Q: What surface does this minibinder cover on its target, an M48 family metallopeptidase from Micrococcus?

Target: MDRPDGREGGRTRRTGQPAADPDGGPADARSDDALLAWAGRLSAAHLGGRARPASVTWSARQRRRWGSCTPARGTIRLSTQLRGMPDWVVAAVLVHELAHLLESGHGPAFRRLVDRYPRYAEAMAFLDGVTFAEGRGRTAPDRWAEDEDAG

Starting binder: SMTAAERLEELFERVKKVALEYLRAGDFSGYDIEGKVEYLAEKVAYVLGISENYAFNLLMDILEELSDEEIEEVFR

A model of the two together, with the target as the first chain:
Amino acid sequence: MDRPDGREGGRTRRTGQPAADPDGGPADARSDDALLAWAGRLSAAHLGGRARPASVTWSARQRRRWGSCTPARGTIRLSTQLRGMPDWVVAAVLVHELAHLLESGHGPAFRRLVDRYPRYAEAMAFLDGVTFAEGRGRTAPDRWAEDEDAG
Amino acid sequence: SMTAAERLEELFERVKKVALEYLRAGDFSGYDIEGKVEYLAEKVAYVLGISENYAFNLLMDILEELSDEEIEEVFR
Repeated sequence: MDRPDGREGGRTRRTGQPAADPDGGPADARSDDALLAWAGRLSAAHLGGRARPASVTWSARQRRRWGSCTPARGTIRLSTQLRGMPDWVVAAVLVHELAHLLESGHGPAFRRLVDRYPRYAEAMAFLDGVTFAEGRGRTAPDRWAEDEDAG
Repeated sequence: SMTAAERLEELFERVKKVALEYLRAGDFSGYDIEGKVEYLAEKVAYVLGISENYAFNLLMDILEELSDEEIEEVFR
């Protein structure tokens, strides 16, 4: 998300880190603890703090799905293919998986949750573009792991 | 009585057992790791009466605990 007043009080942090922006990723996105903290901030900002994962990890083995979630364990996996993408895109994938801790499938209740992140639709279009450019021929819906849930 | 954590652990063991049975019986030439998991998820889902997506996610959790060497051994 691009905030109109993304800087606080006109003061500039020494390093430019996104220290207080819940939509900004961790300065060091290499650690699982940083991902989990970021997911917590996104849940607080967009989902009322209701989605509380136990872990968020990078997966090099999950290449066709941007993310996935095991709600029973509270575990979220993000594809390493997201590394290097803009924070607002990765945040959308995290919000998507966090929403699955609250609602299964992609029905109206799920859509209401993810739409609370203002840039969600924009991020999904970005990801569709990445998939198309990679020349795989697969559609973006198959990358969300919920195609068998008709609800 | 069993706790929720104990029931979940039992579910993971049942998922592993069913998956190994189909893995030993199947021909996976031409599949990448995700495709193998998608195939196994379909079978696990059928046997255990859970959704394919749920089975997939359980299997992916299992795989993330394995080293690359262990995965090559399992899917040899």

A: It covers an arginine-rich patch: the target's loop from Arg61 to Arg65, strands carrying Thr70, Thr75 and Arg77, and a helical stretch with Ala72 and Arg73. The binder's second and third helices supply most of the contacts. Every structure here, and every gain or loss, is a computational estimate rather than a measurement.

Q: What does the first step, I71V, do?

A: It is predicted to be beneficial and is kept. Ile71, in the binder's fourth helix, rests against the target's Arg61, whereas the smaller valine only grazes it. The contacts do not explain the gain.

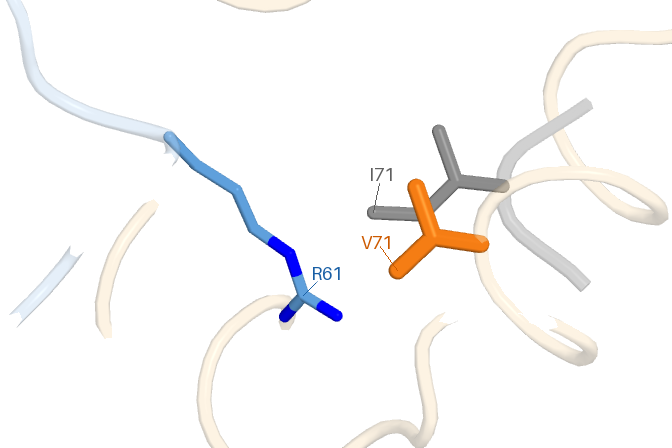
I71V beside the target's Arg61, with the old side chain gray, the new one orange and target residues blue. The close-ups each come from a single predicted structure, whose polar contacts are dashed; the description keeps to bonds found in a majority of the models.

Q: And adding E38Y, in the second helix?

A: Predicted affinity rises, so this change carries forward too. The glutamate's salt bridge with the target's Arg64 gives way to a tyrosine that lies against Arg64 and Arg65 and hydrogen-bonds to the latter. Aromatic rings pair well with arginine's flat, charged end, which may explain the advantage.

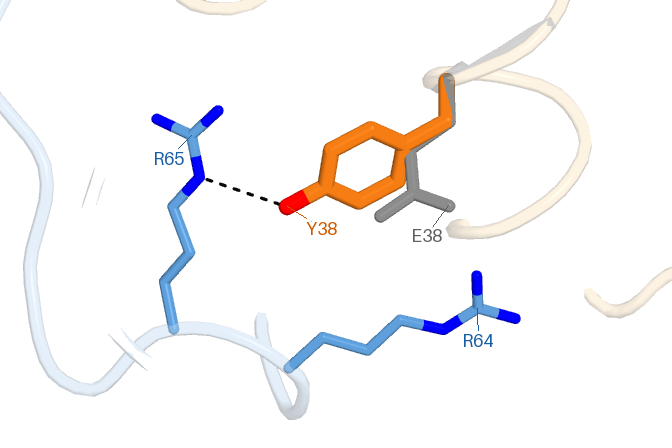
E38Y with the target's Arg64 and Arg65.

Q: What about G35P, Y38F and E65I together?

A: That variant ranks far lower and is dropped. Phenylalanine preserves the packing but cannot hydrogen-bond to the target's Arg65, and isoleucine forfeits the salt bridge to Arg73. The binder's Asp32 and Glu34 also lose their bridges to Arg64, perhaps because proline distorts the second helix. No single change can be blamed.

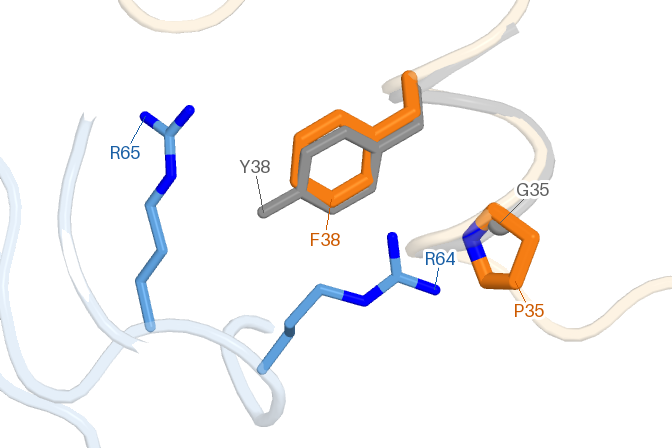
Y38F and G35P near the target's Arg64 and Arg65.

Q: How do I50N, N53P and S67T fare?

A: They are predicted to be strongly deleterious, leaving no reliable binding pose. The binder's loop residues Ile50 and Ser67 have little contact to lose, but Asn53 hydrogen-bonds to the target's Arg65. Proline removes that amide and may disturb the third helix.

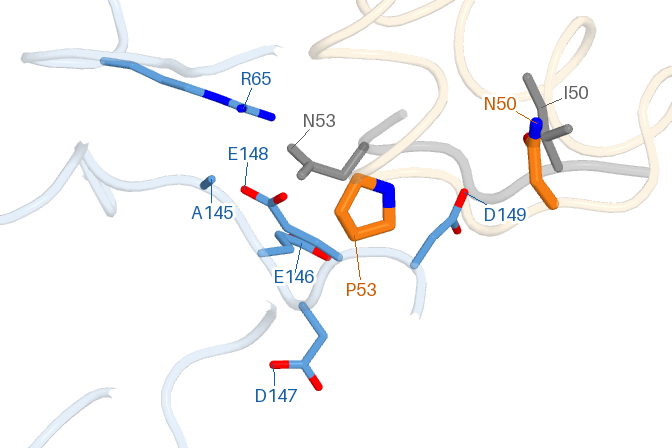
N53P and I50N, overlaid on the earlier pose, near the target's Arg65 and Ala145 to Asp149.

Q: What if the change is E34D alone?

A: The modelled interaction gets weaker, so glutamate stays. From the second helix, Glu34 nestles against the target's Gln62, Arg63 and Arg64, hydrogen-bonding to the loop backbone and forming a salt bridge with Arg64. Aspartate retains those polar links but stops packing against Arg63, suggesting that reach matters.

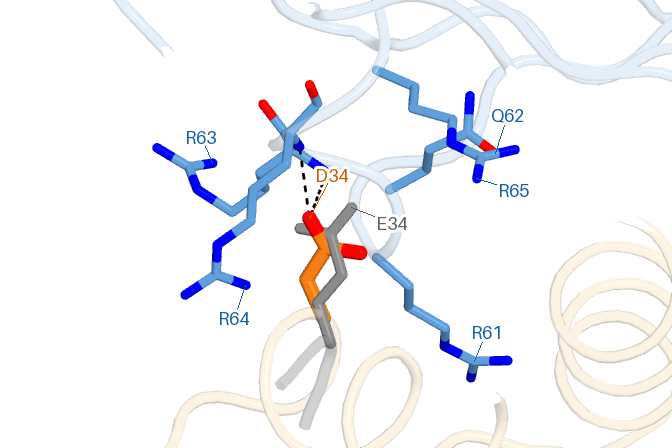
E34D against the target's loop from Arg61 to Arg65.

Q: And the same substitution in the third helix, E65D?

A: Predicted affinity falls sharply. Either acid pairs with the target's Arg73, but the binder's Asn57 loses its packing against Thr70 and its hydrogen bond to Arg77, while Asp61 trades a hydrogen bond to Thr70 for packing. Possibly the helix shifts to let the shorter side chain reach.

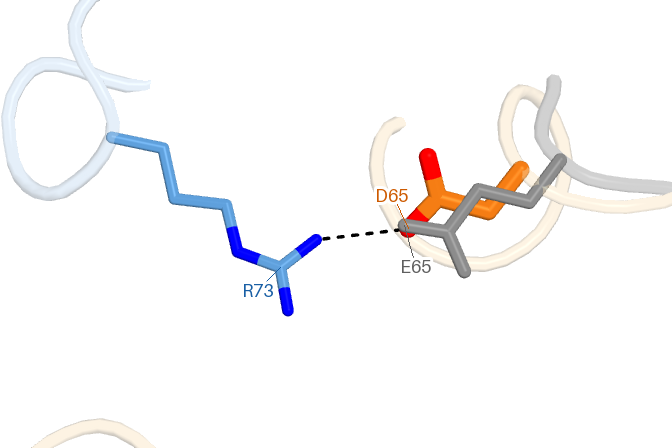
E65D beside the target's Arg73.

Q: What comes of D32W, F56Y and N57S?

A: The combination is predicted to destabilize the complex greatly, and its placement is uncertain. In the best design so far, Asp32 pairs with the target's Arg64, Phe56 leans on Arg65, and Asn57 hydrogen-bonds to Arg77 and the Cys69 backbone. Disrupting any of these could contribute.

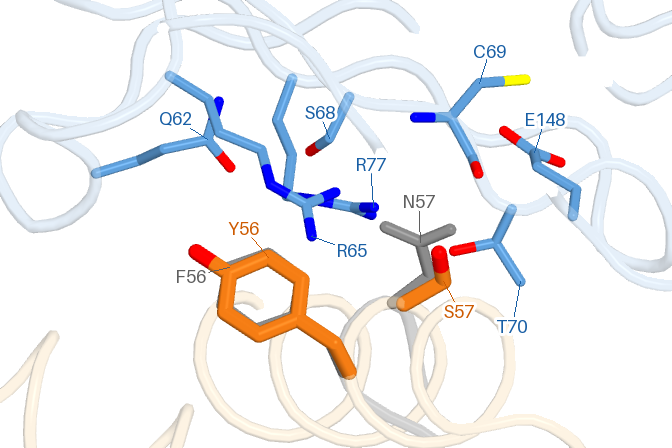
N57S and F56Y, overlaid on the earlier pose, with the target's Arg65, Cys69, Thr70 and Arg77.

Q: How does E34R compare?

A: It ranks far lower, with no dependable pose. The change replaces an acid that accepts hydrogen bonds from the target's Arg63 and Arg64 backbone with a long, positive side chain that this loop probably repels.

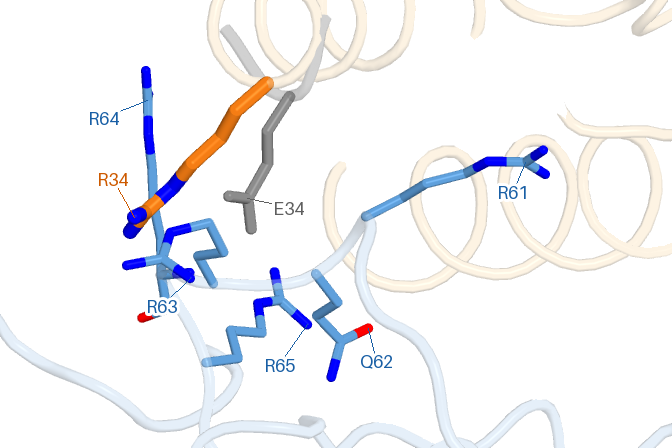
E34R, overlaid on the earlier pose, at the target's Arg61 to Arg65.

Q: What happens with F12M, F56L and E64D?

A: The modelled interaction gets stronger, making this the best design so far. Methionine and leucine take over the phenylalanines' packing against the target's Arg73 and Arg65, respectively. Asp64 gives up glutamate's hydrogen bond to the target's Ser59 but gains a salt bridge with Arg77.

Elsewhere, the binder's Asn57 gains a hydrogen bond to Arg65 and stops packing against Cys69, Tyr38 loses its hydrogen bond to Arg65, and Glu34 loses its bridge to Arg64. The new ion pair may help, but the credit belongs to the changes jointly, and all carry forward.

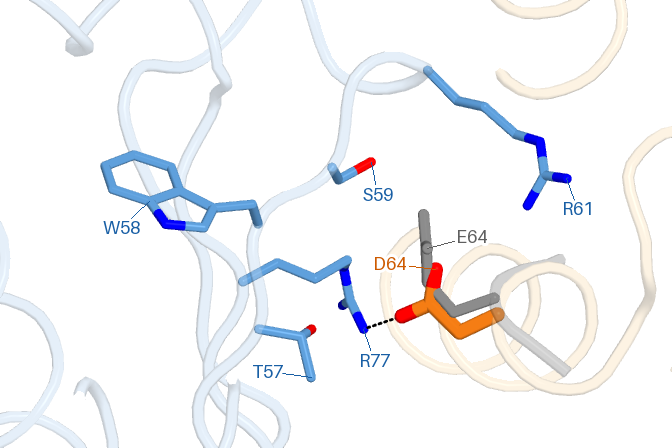
E64D with the target's Ser59, Arg77 and their neighbors.

Q: From there, what do D32S, E34D and E65Y do?

A: Predicted affinity drops steeply, and the binder cannot be placed with confidence. Its Asp32 only brushes the target's Arg64 by now. Shortening Glu34, already unfavorable alone, and removing the charge that pairs Glu65 with the target's Arg73 seem likelier causes.

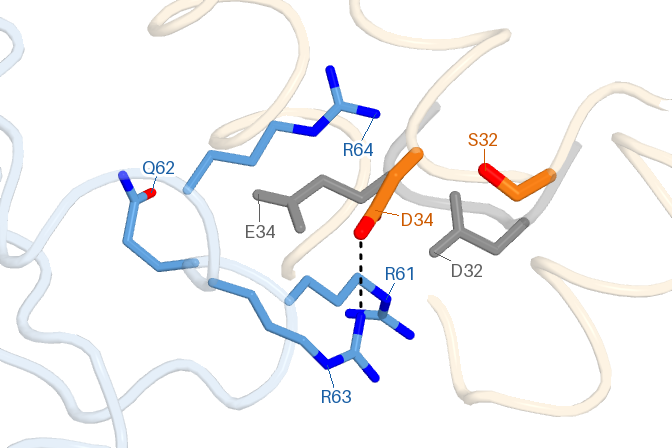
E34D and D32S near the target's Arg61 to Arg64.

Q: And L8E, E34K and S67L?

A: This step is predicted to be highly deleterious, with no trustworthy pose. Leu8, in the first helix, normally sits against the target's Ala72 and Arg73, while Ser67 hardly reaches Arg61. Lysine reverses the charge at binder position 34, as arginine does, though its effect is not isolated here.

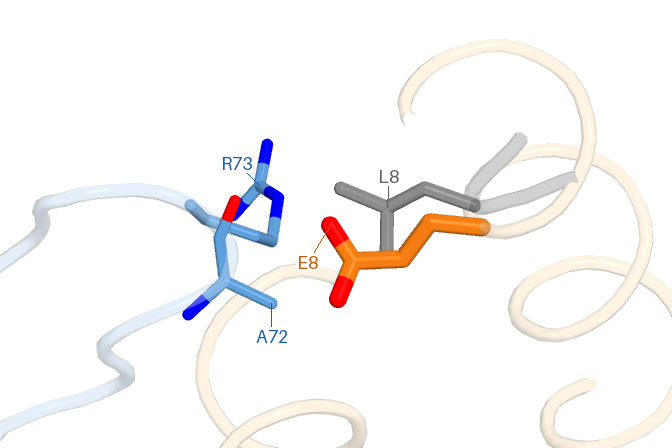
L8E, overlaid on the earlier pose, beside the target's Ala72 and Arg73.

Q: What does D64G do?

A: It ranks lower, so aspartate stays. Glycine loses both the packing and the salt bridge with the target's Arg77, which suggests that this contact is useful. Its flexibility may also loosen the third helix.

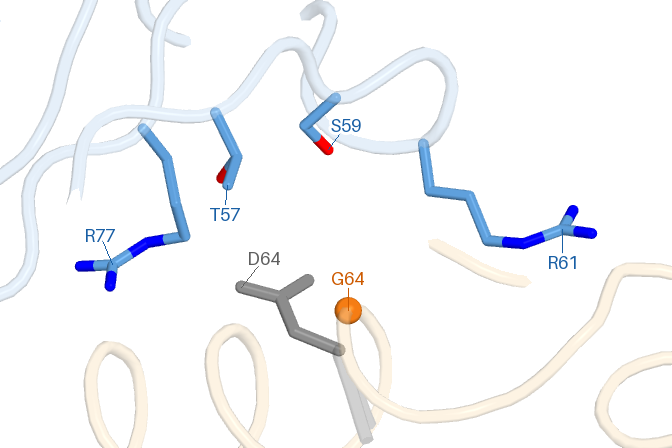
D64G with the target's Thr57, Ser59, Arg61 and Arg77.

Q: How about D61Q, a turn away on that helix?

A: The modelled interaction gets much weaker, and no convincing pose emerges. Asp61 hydrogen-bonds to the target's Thr70 and Thr75 while forming salt bridges with Arg73 and Arg77. Glutamine is longer and uncharged, so it probably cannot sustain this network.

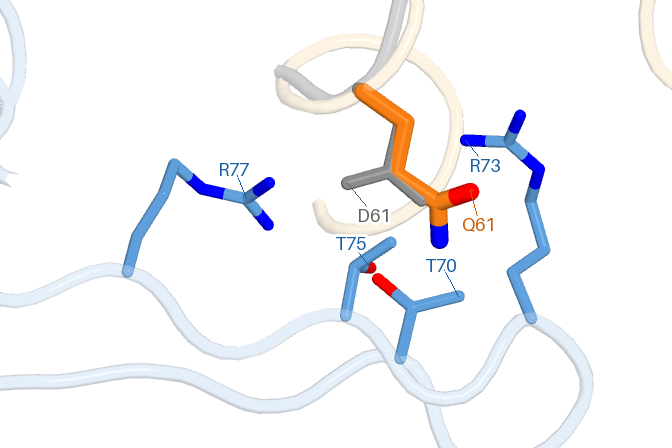
D61Q, overlaid on the earlier pose, among the target's Thr70, Arg73, Thr75 and Arg77.

Q: What is the effect of N53D, N57S and M60W?

A: Together they are predicted to destabilize the complex. Asp53 turns a hydrogen bond with the target's Arg65 into a salt bridge, and tryptophan touches Arg61, Gln62 and Arg77 as methionine does. Serine, however, lacks asparagine's hydrogen bonds to Arg65 and the Cys69 backbone, and the binder's Leu56 comes off Arg65. These losses may outweigh the new bridge and an added backbone hydrogen bond to Thr70.

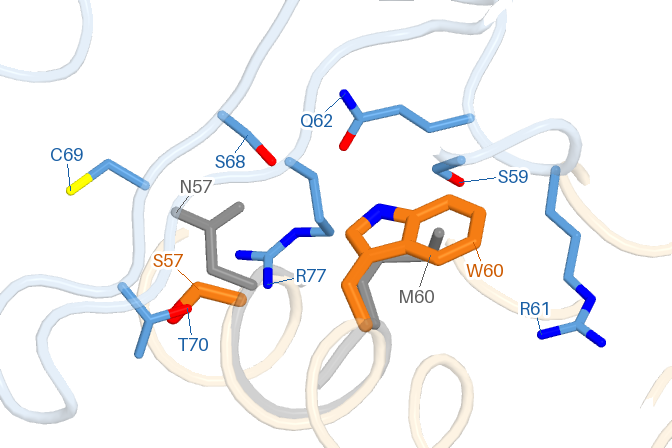
M60W and N57S with the target's Arg61, Gln62, Cys69, Thr70 and Arg77.

Q: And L8E with G35I and L58F?

A: The variant ranks far lower. Glu8 still touches the target's Ala72 but leaves Arg73, Ile35 gains packing against Arg64, and Phe58, like leucine, only skims Thr70 and Arg73. Such modest differences do not account for so large a fall.

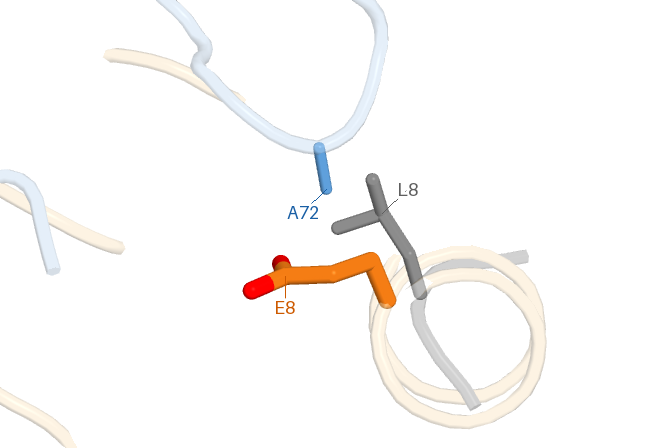
L8E beside the target's Ala72, with the old binder overlaid on the new pose.

Q: What does E34Q give?

A: Predicted affinity falls a long way, and the pose becomes uncertain. Glutamine has about the same length as glutamate but lacks its charge. A carboxylate therefore seems important for gripping the backbone of the target's Arg63 and Arg64, even without a direct salt bridge.

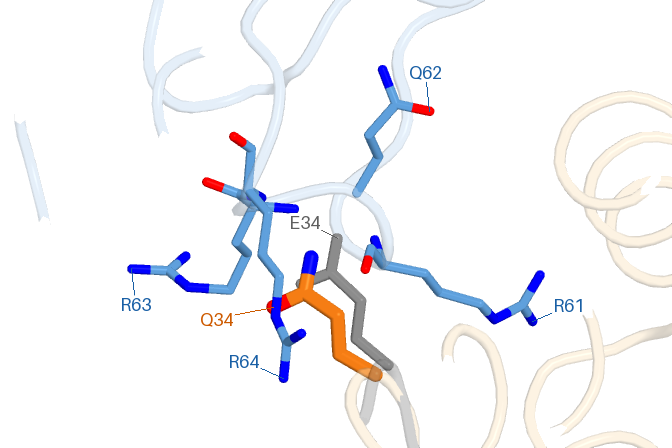
E34Q, overlaid on the earlier pose, at the target's Arg61 to Arg64.

Q: Which design is best overall?

A: The one carrying I71V, E38Y, F12M, F56L and E64D. It ranks far higher than the starting binder, and its interface is predicted with confidence.

Final binder: SMTAAERLEELMERVKKVALEYLRAGDFSGYDIEGKVYYLAEKVAYVLGISENYALNLLMDILDELSDEEVEEVFR

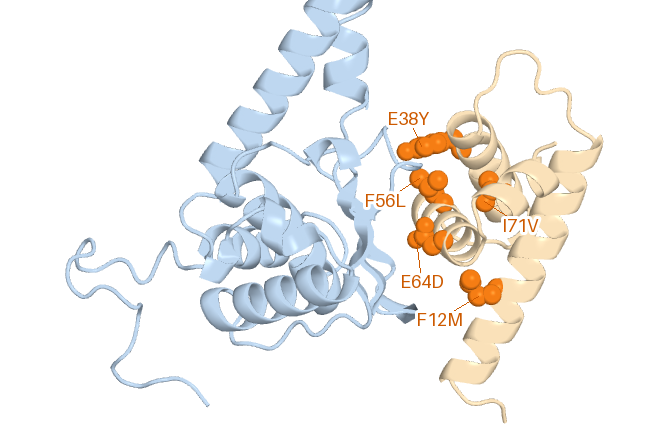
The final complex, with the target pale blue, the binder pale orange and side chains that differ from the start as orange spheres.

Q: So what does this target want from a binder?

A: The predictions favor acids of particular lengths facing its arginines. On the binder, that means Glu34 at the target's Arg63 and Arg64 backbone, Asp61 between Arg73 and Arg77, Glu65 at Arg73, and Asp64 at Arg77. Acid is not preferred everywhere, since tyrosine outranks glutamate at binder position 38.

Around these, the favored design uses Asn53 and Asn57 for hydrogen bonds, Asp68 for a salt bridge to the target's Arg61, and Leu8, Met12, Leu56, Met60 and Val71 for nonpolar packing against arginines, though most of these positions are never varied alone.

The predictions argue against shortening, neutralizing or reversing Glu34, replacing Asp61 with glutamine, shortening Glu65, or removing the Asp64 side chain. Prolines in the interface helices, serine at position 57 and glutamate at position 8 also look unfavorable, although that evidence comes only from combined changes.